Biochemist: The target is a bacterial DNA-binding transcriptional regulator of the PadR family. Where does our 80-residue minibinder sit on it?

Target: MREFLRGAVRLHILHHAAEQEIHGAWMTEELARHGYAISPGTLYPTLHRLEAEGLLTSEQRTVDGRVRRVYRATEAGRAALAEDRRALAELARELLPDLD

Starting binder: SIQDMTIPELEVAVPESRRRNLRLRERLRQAVEAFEAVEGGGEPASRATFALLKAVIEYMIARSRYRRLAARLRELLAQL

Computed backbone of the complex, before any changes:
Amino acid sequence: MREFLRGAVRLHILHHAAEQEIHGAWMTEELARHGYAISPGTLYPTLHRLEAEGLLTSEQRTVDGRVRRVYRATEAGRAALAEDRRALAELARELLPDLD
Amino acid sequence: SIQDMTIPELEVAVPESRRRNLRLRERLRQAVEAFEAVEGGGEPASRATFALLKAVIEYMIARSRYRRLAARLRELLAQL
Repeated sequence: MREFLRGAVRLHILHHAAEQEIHGAWMTEELARHGYAISPGTLYPTLHRLEAEGLLTSEQRTVDGRVRRVYRATEAGRAALAEDRRALAELARELLPDLD
Repeated sequence: SIQDMTIPELEVAVPESRRRNLRLRERLRQAVEAFEAVEGGGEPASRATFALLKAVIEYMIARSRYRRLAARLRELLAQL
């Protein structure tokens, strides 16, 4: 279960980062809107890991008068997102055969 | 714990868990269809992705519980 939830957070981060620049506070609020309370101790290491893997890139920027690190998906990040979405759909279909 | 359940308790729990398992399987099927039908990105894509993830988690848990309950009942009945 814990590994699956980590994959869910990763997929959601990549999804939003592919469409817009994101920052940690925004992402915390977005996950909470979907019923996921995520701690800074989980979220920020995940963002750092995805950047270290080359799936995100970041820069510091002033947002609403505060300096924040904003992230966006790289080309590799977009490819990973597409792959993760396919894998999620494949898993879901494997769970659905008519066989009991 | 499932290991401590009696045959009468299992005869109630197995059908209950089967109904929940089947209901969650249908919800997962619907979530897959909605996920694959989404065009573009944004909030609709985010919502469909989370709904699919939630449906997978709930179904996997329910399926595991149903299978374990059913297997335990079969095991106890085979000992008679």

Structural biologist: Two binder helices cover a mostly helical site. Its hydrophobic middle includes target Phe4, Leu88 and Leu95, with histidines and Glu19 on one side and an acidic tail on the other. Every effect on binding here, like every structure, is computed rather than measured. Each trial compares a binder variant with the parent sequence, the best design so far.

Biochemist: True or false: p.Arg25Thr/p.Arg63Asp and the parent sequence bind about equally?

Structural biologist: False; predicted binding is far worse. Binder Arg25 originally forms a salt bridge with target Asp100, while Arg63 grazes target Leu95. The variant cannot be placed reliably, but losing positive charge near the acidic tail may be responsible.

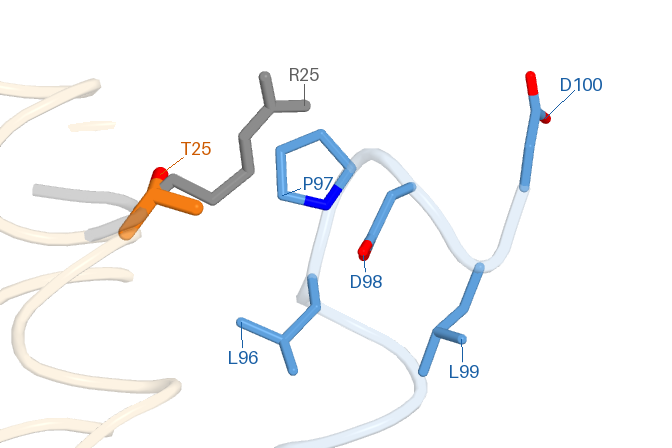
Binder p.Arg25Thr near target Leu96, Asp98 and Asp100, with the old side chain gray, the new one orange and target residues blue. The close-ups each come from a single predicted structure, whose polar contacts are dashed; the discussion ignores those that don't recur across predictions.

Biochemist: Does p.Ala45Ile/p.Tyr59Arg make the binder stick better?

Structural biologist: No, modelled binding is much worse. In the parent sequence, Ala45 brushes target His15, and Tyr59 lies against target Leu95, hydrogen-bonding to its backbone. The variant's placement is uncertain, so its contacts offer no explanation.

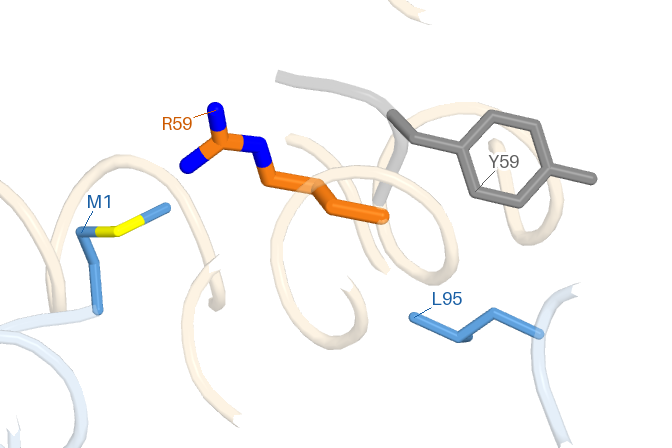
Binder p.Tyr59Arg, overlaid on the parent's pose, near target Met1 and Leu95.

Biochemist: Good or bad for binding: p.Ser46Arg?

Structural biologist: Good, with a large predicted gain. Binder Ser46 hydrogen-bonds to target His15 and His34; arginine instead lies along target His15, His16 and Glu19, forming a salt bridge with the last. Its reach and charge probably outweigh a few contacts lost nearby. This becomes the parent sequence.

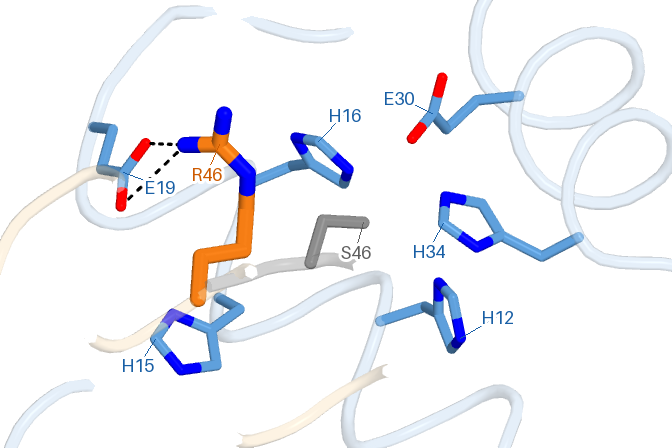
Binder p.Ser46Arg near target His15, His16, Glu19 and His34.

Biochemist: Tell me if p.Asn21Ala/p.Ile57Arg compromises binding.

Structural biologist: It doesn't; it strengthens predicted binding. Binder Ala21 meets target Leu99, whereas asparagine has no consistent partner. Binder Arg57 keeps isoleucine's contacts with target Phe4 and Tyr36, adding Leu5 and a hydrogen bond to the Gly35 backbone. Either substitution could be responsible, and both join the parent sequence.

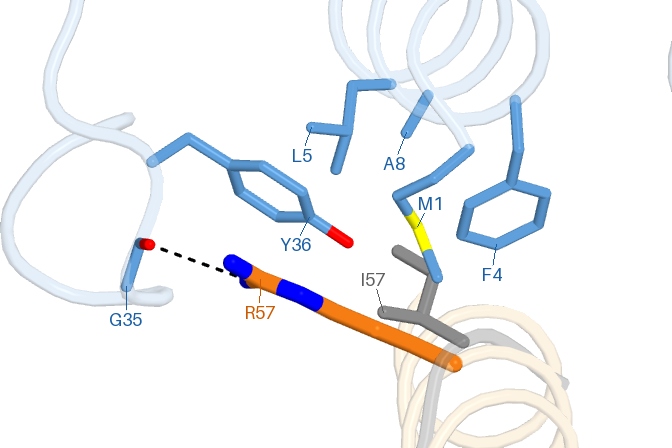
Binder p.Ile57Arg near target Phe4, Leu5, Gly35 and Tyr36.

Biochemist: What would you anticipate from p.Glu36Leu/p.Phe50Tyr?

Structural biologist: A decline in computed binding. Binder Leu36 gives up glutamate's salt bridge to target Arg93. Binder Tyr50 stays among the target histidines and adds hydrogen bonds, which may not repay the lost bridge or the cost of burying a hydroxyl.

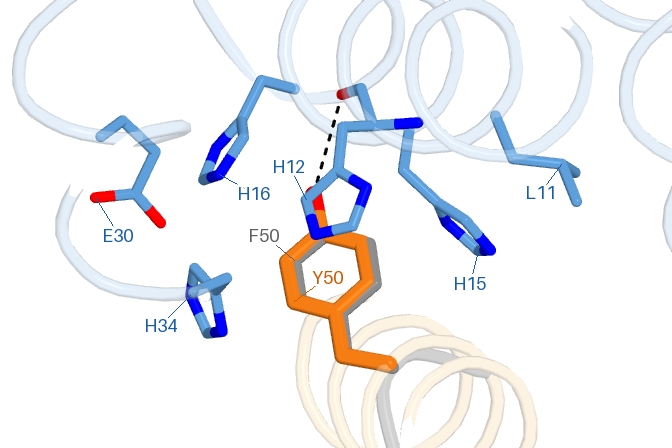
Binder p.Phe50Tyr near target His12, His15, His16 and His34.

Biochemist: True or false: p.Glu43Arg/p.Arg57Lys binds about as well as the parent sequence?

Structural biologist: True, as modelled. Binder position 43 goes from grazing target Glu19 to forming a salt bridge with it, while Lys57 loses target Tyr36. Exposed salt bridges often add little, which may apply here. Ties leave the parent sequence unchanged.

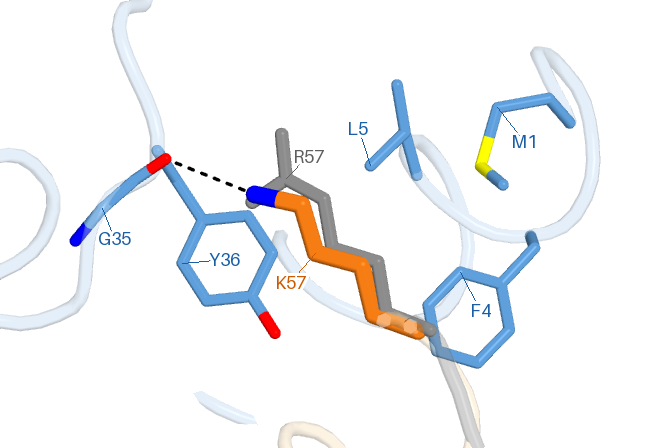
Binder p.Arg57Lys near target Phe4, Leu5, Gly35 and Tyr36.

Biochemist: Does p.Glu43Val/p.Phe50Leu tighten binding?

Structural biologist: No, predicted binding stays roughly level. Binder position 43 still only skims target Glu19. Binder Leu50 keeps target His12 and His34 but loses His15 and His16, suggesting that the aromatic ring is dispensable.

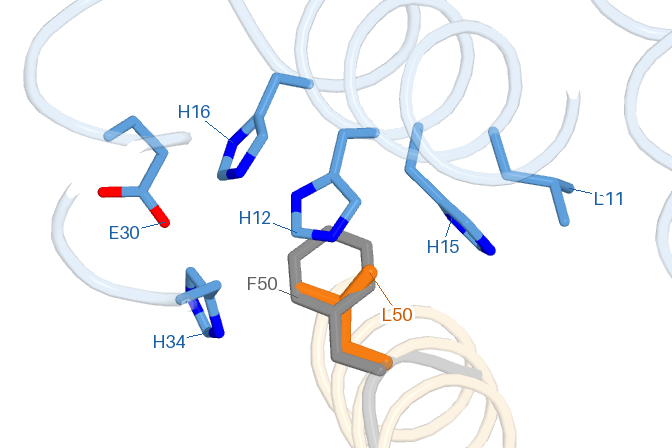
Binder p.Phe50Leu near target His12, His15, His16 and His34.

Biochemist: Is p.Glu36Asp good or bad?

Structural biologist: Neither, by prediction. The shorter acid keeps the salt bridge to target Arg93, so charge seems to matter more than length.

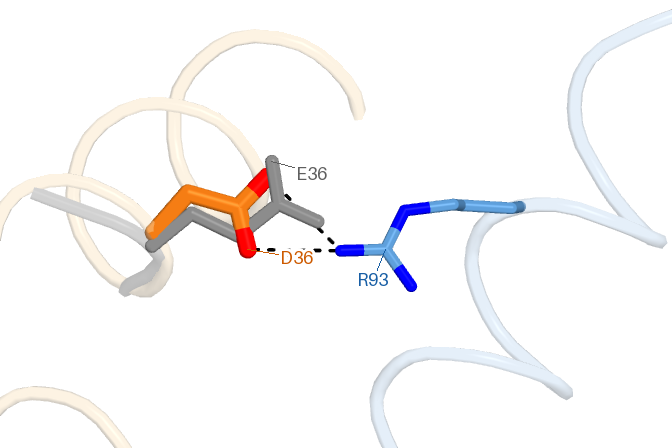
Binder p.Glu36Asp near target Arg93.

Biochemist: Does p.Phe50Asp/p.Leu53Ala compromise binding?

Structural biologist: Yes, computed binding suffers greatly. Binder Leu53 nestles among target Phe4, Ala8, Leu11 and Leu88, a pocket alanine scarcely reaches. Binder Asp50 hydrogen-bonds to target His12 but loses His15 and His16, and binder Arg46 loses its salt bridge. An underfilled pocket and a partly buried charge may both contribute.

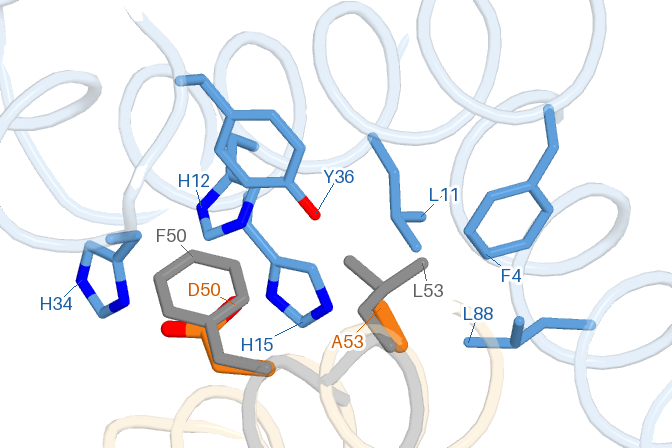
Binder p.Phe50Asp/p.Leu53Ala near target Phe4, His12, His34 and Leu88.

Biochemist: What do you expect from p.Arg46Glu?

Structural biologist: A predicted decline. Glutamate still touches target His15, but replaces the salt bridge with a negative charge near target Glu19 and Glu30. Together with the serine comparison, this suggests that the patch favors positive charge.

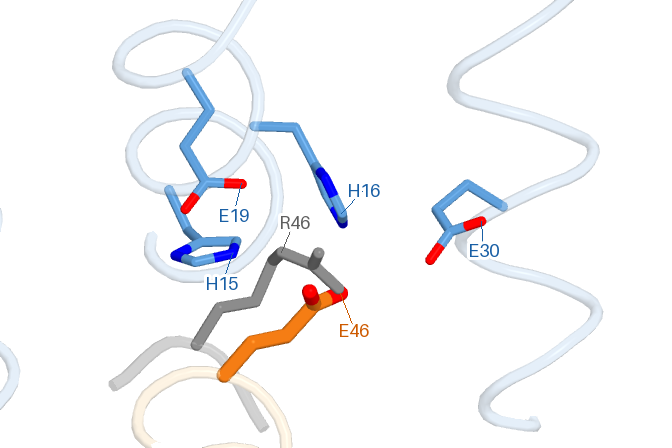
Binder p.Arg46Glu near target His15, Glu19 and Glu30.

Biochemist: True or false: p.Leu52His/p.Ile61His matches the parent sequence?

Structural biologist: False; modelled binding is far weaker. Binder His52 keeps target Leu88 and adds Ala89 and Ala92, while binder Val56 loses that Ala92 contact. Binder His61, like isoleucine, touches target Met1. Polar rings probably suit these greasy surfaces poorly, though the trial cannot separate the two.

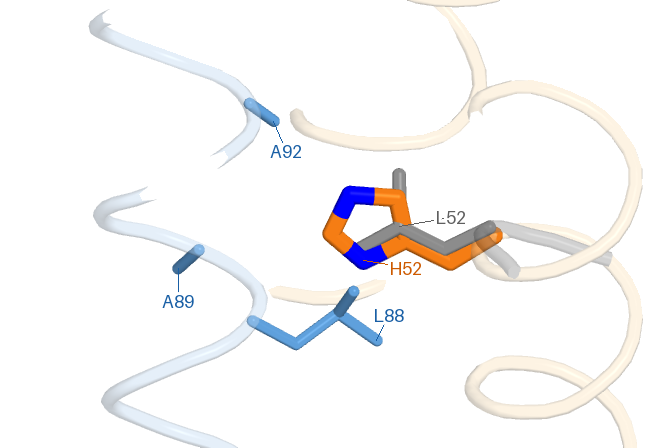
Binder p.Leu52His near target Leu88, Ala89 and Ala92.

Biochemist: Does p.Phe50Gln/p.Arg67Gln help the binder stick?

Structural biologist: No, expected binding is about the same. Binder Gln50 retains two of the ring's partners, target His12 and His34, and hydrogen-bonds to the latter. Binder Gln67 loses arginine's hydrogen bond to the target Leu99 backbone. These effects may be small or may cancel.

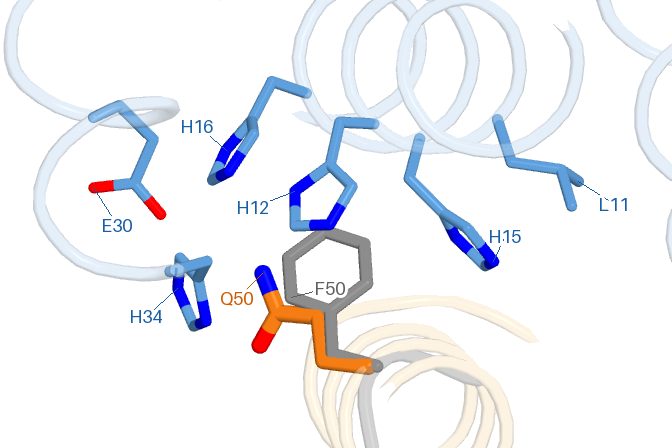
Binder p.Phe50Gln near target His12 and His34.

Biochemist: Good or bad: p.Arg57Lys alone?

Structural biologist: Neither, in the predictions. Lysine loses target Tyr36 but preserves the Phe4 and Leu5 contacts and the Gly35 backbone hydrogen bond. A long carbon stem with a donor at its tip apparently suffices.

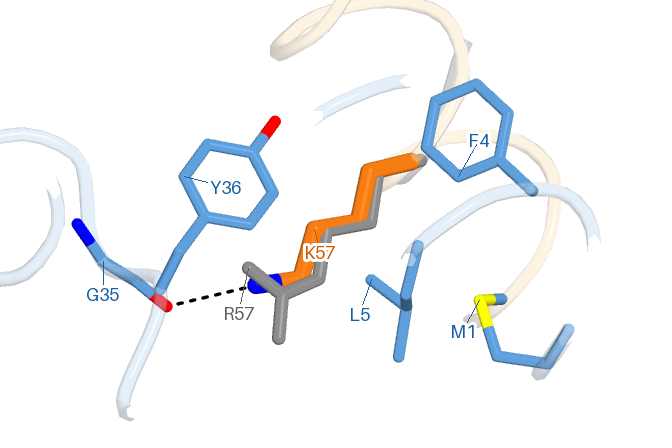
Binder p.Arg57Lys beside target Phe4, Leu5, Gly35 and Tyr36.

Biochemist: Tell me if p.Leu53Ala/p.Arg57Glu harms binding.

Structural biologist: Yes, predicted binding weakens. Of leucine's partners, binder Ala53 keeps only target Leu88. Binder Glu57 still meets target Phe4 and Leu5 but cannot donate a hydrogen bond to Gly35. Either loss could matter.

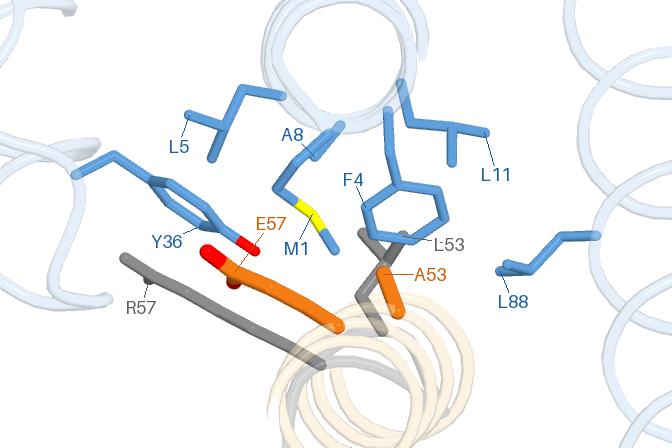
Binder p.Leu53Ala/p.Arg57Glu near target Phe4, Leu5, Leu11 and Leu88.

Biochemist: What would you anticipate for p.Gly41Gln/p.Tyr59Phe?

Structural biologist: Essentially no change in computed binding. Unlike glycine, Gln41 in the binder's loop reaches target Arg78 and Leu81. Binder Phe59 keeps tyrosine's contacts with target Leu95 and Leu99. Salt bridges appear elsewhere, but lost packing may offset the gains.

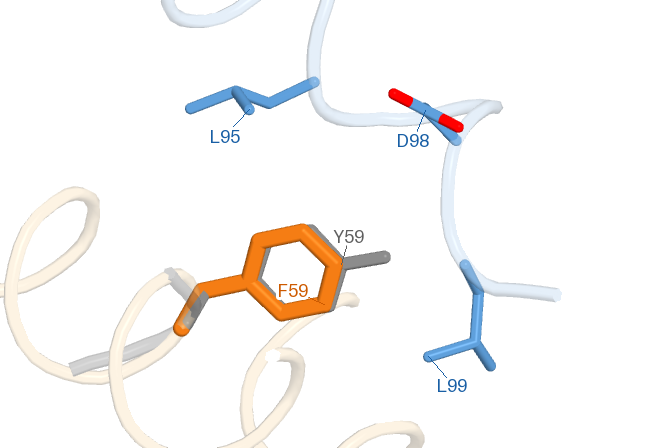
Binder p.Tyr59Phe near target Leu95, Asp98 and Leu99.

Biochemist: True or false: p.Arg63Gln leaves binding about equal?

Structural biologist: True, by prediction. Glutamine rests against target Leu99 as arginine does, so positive charge seems unnecessary at this position.

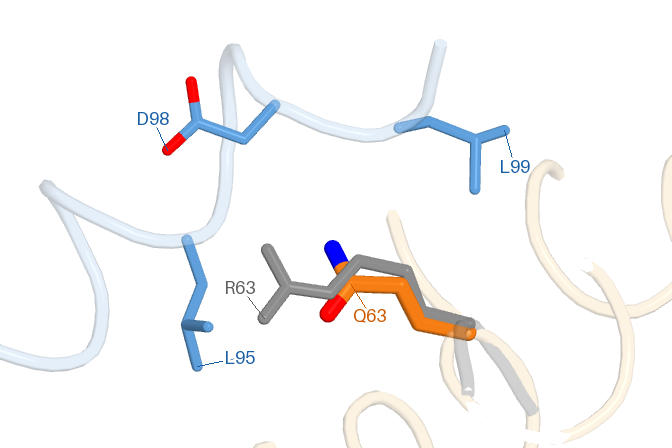
Binder p.Arg63Gln near target Leu95, Asp98 and Leu99.

Biochemist: Does p.Ala45Gln improve binding?

Structural biologist: No, modelled binding hardly moves. Glutamine settles against target His15 and Arg85, which alanine only brushes, but that extra contact apparently adds little.

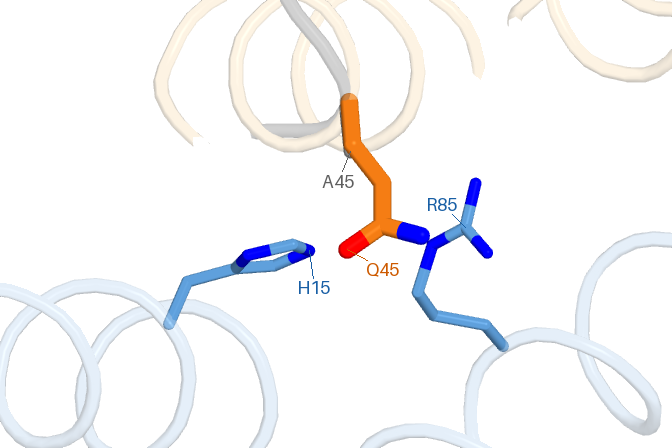
Binder p.Ala45Gln near target His15 and Arg85.

Biochemist: Good or bad for binding: p.Leu28Phe/p.Glu36Asp?

Structural biologist: Bad, as predicted. Binder Phe28 keeps target Leu95 and Leu96 and adds Ala92, but binder Asp36 loses target Arg93, and binder Ala21, Arg25 and Val56 also lose contacts. Since p.Glu36Asp alone is neutral, the bulky ring probably disturbs the fit, by itself or together with the shorter acid.

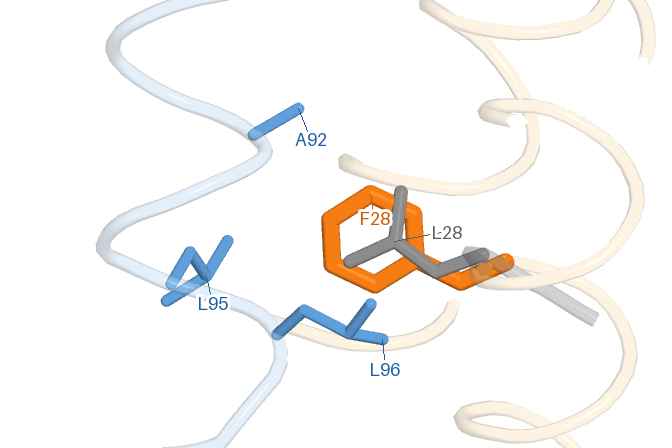
Binder p.Leu28Phe near target Ala92, Leu95 and Leu96.

Biochemist: Which design is best overall?

Structural biologist: The one carrying p.Asn21Ala/p.Ser46Arg/p.Ile57Arg, predicted to bind far better than the start, with a confidently modelled interface.

Its sequence: SIQDMTIPELEVAVPESRRRALRLRERLRQAVEAFEAVEGGGEPARRATFALLKAVREYMIARSRYRRLAARLRELLAQL

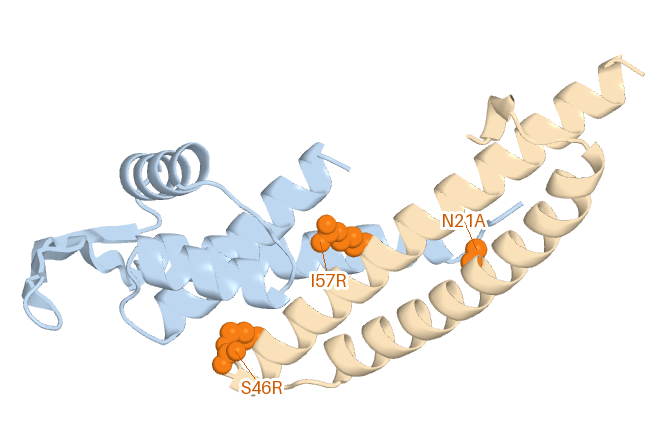
The whole final complex, with the target pale blue, the binder pale orange and side chains that differ from the start as orange spheres.

Biochemist: What does this target want from a binder?

Structural biologist: The predictions favor a hydrophobic middle with complementary charges around it. The clearest single preference is arginine at binder position 46, facing target Glu19. They also favor aliphatic side chains at binder 28, 52, 53 and 61, alanine at 21, and arginine or lysine at 57 to reach the target Gly35 backbone. An acid at binder 36 for target Arg93, arginine at 25 near the target's tail and an aromatic ring at 59 look worth keeping too. Apart from position 46, these preferences rest largely on paired substitutions.

Binder positions 43, 45 and 63 allow some variation, and 50 accepts phenylalanine, leucine or glutamine. The predictions argue against an acid at 46 and, less directly, against acids at 50 or 57, alanine at 53, histidines at 52 and 61, and extra bulk at 28. Added contacts alone do not ensure better predicted binding; their chemistry and fit appear to count for more.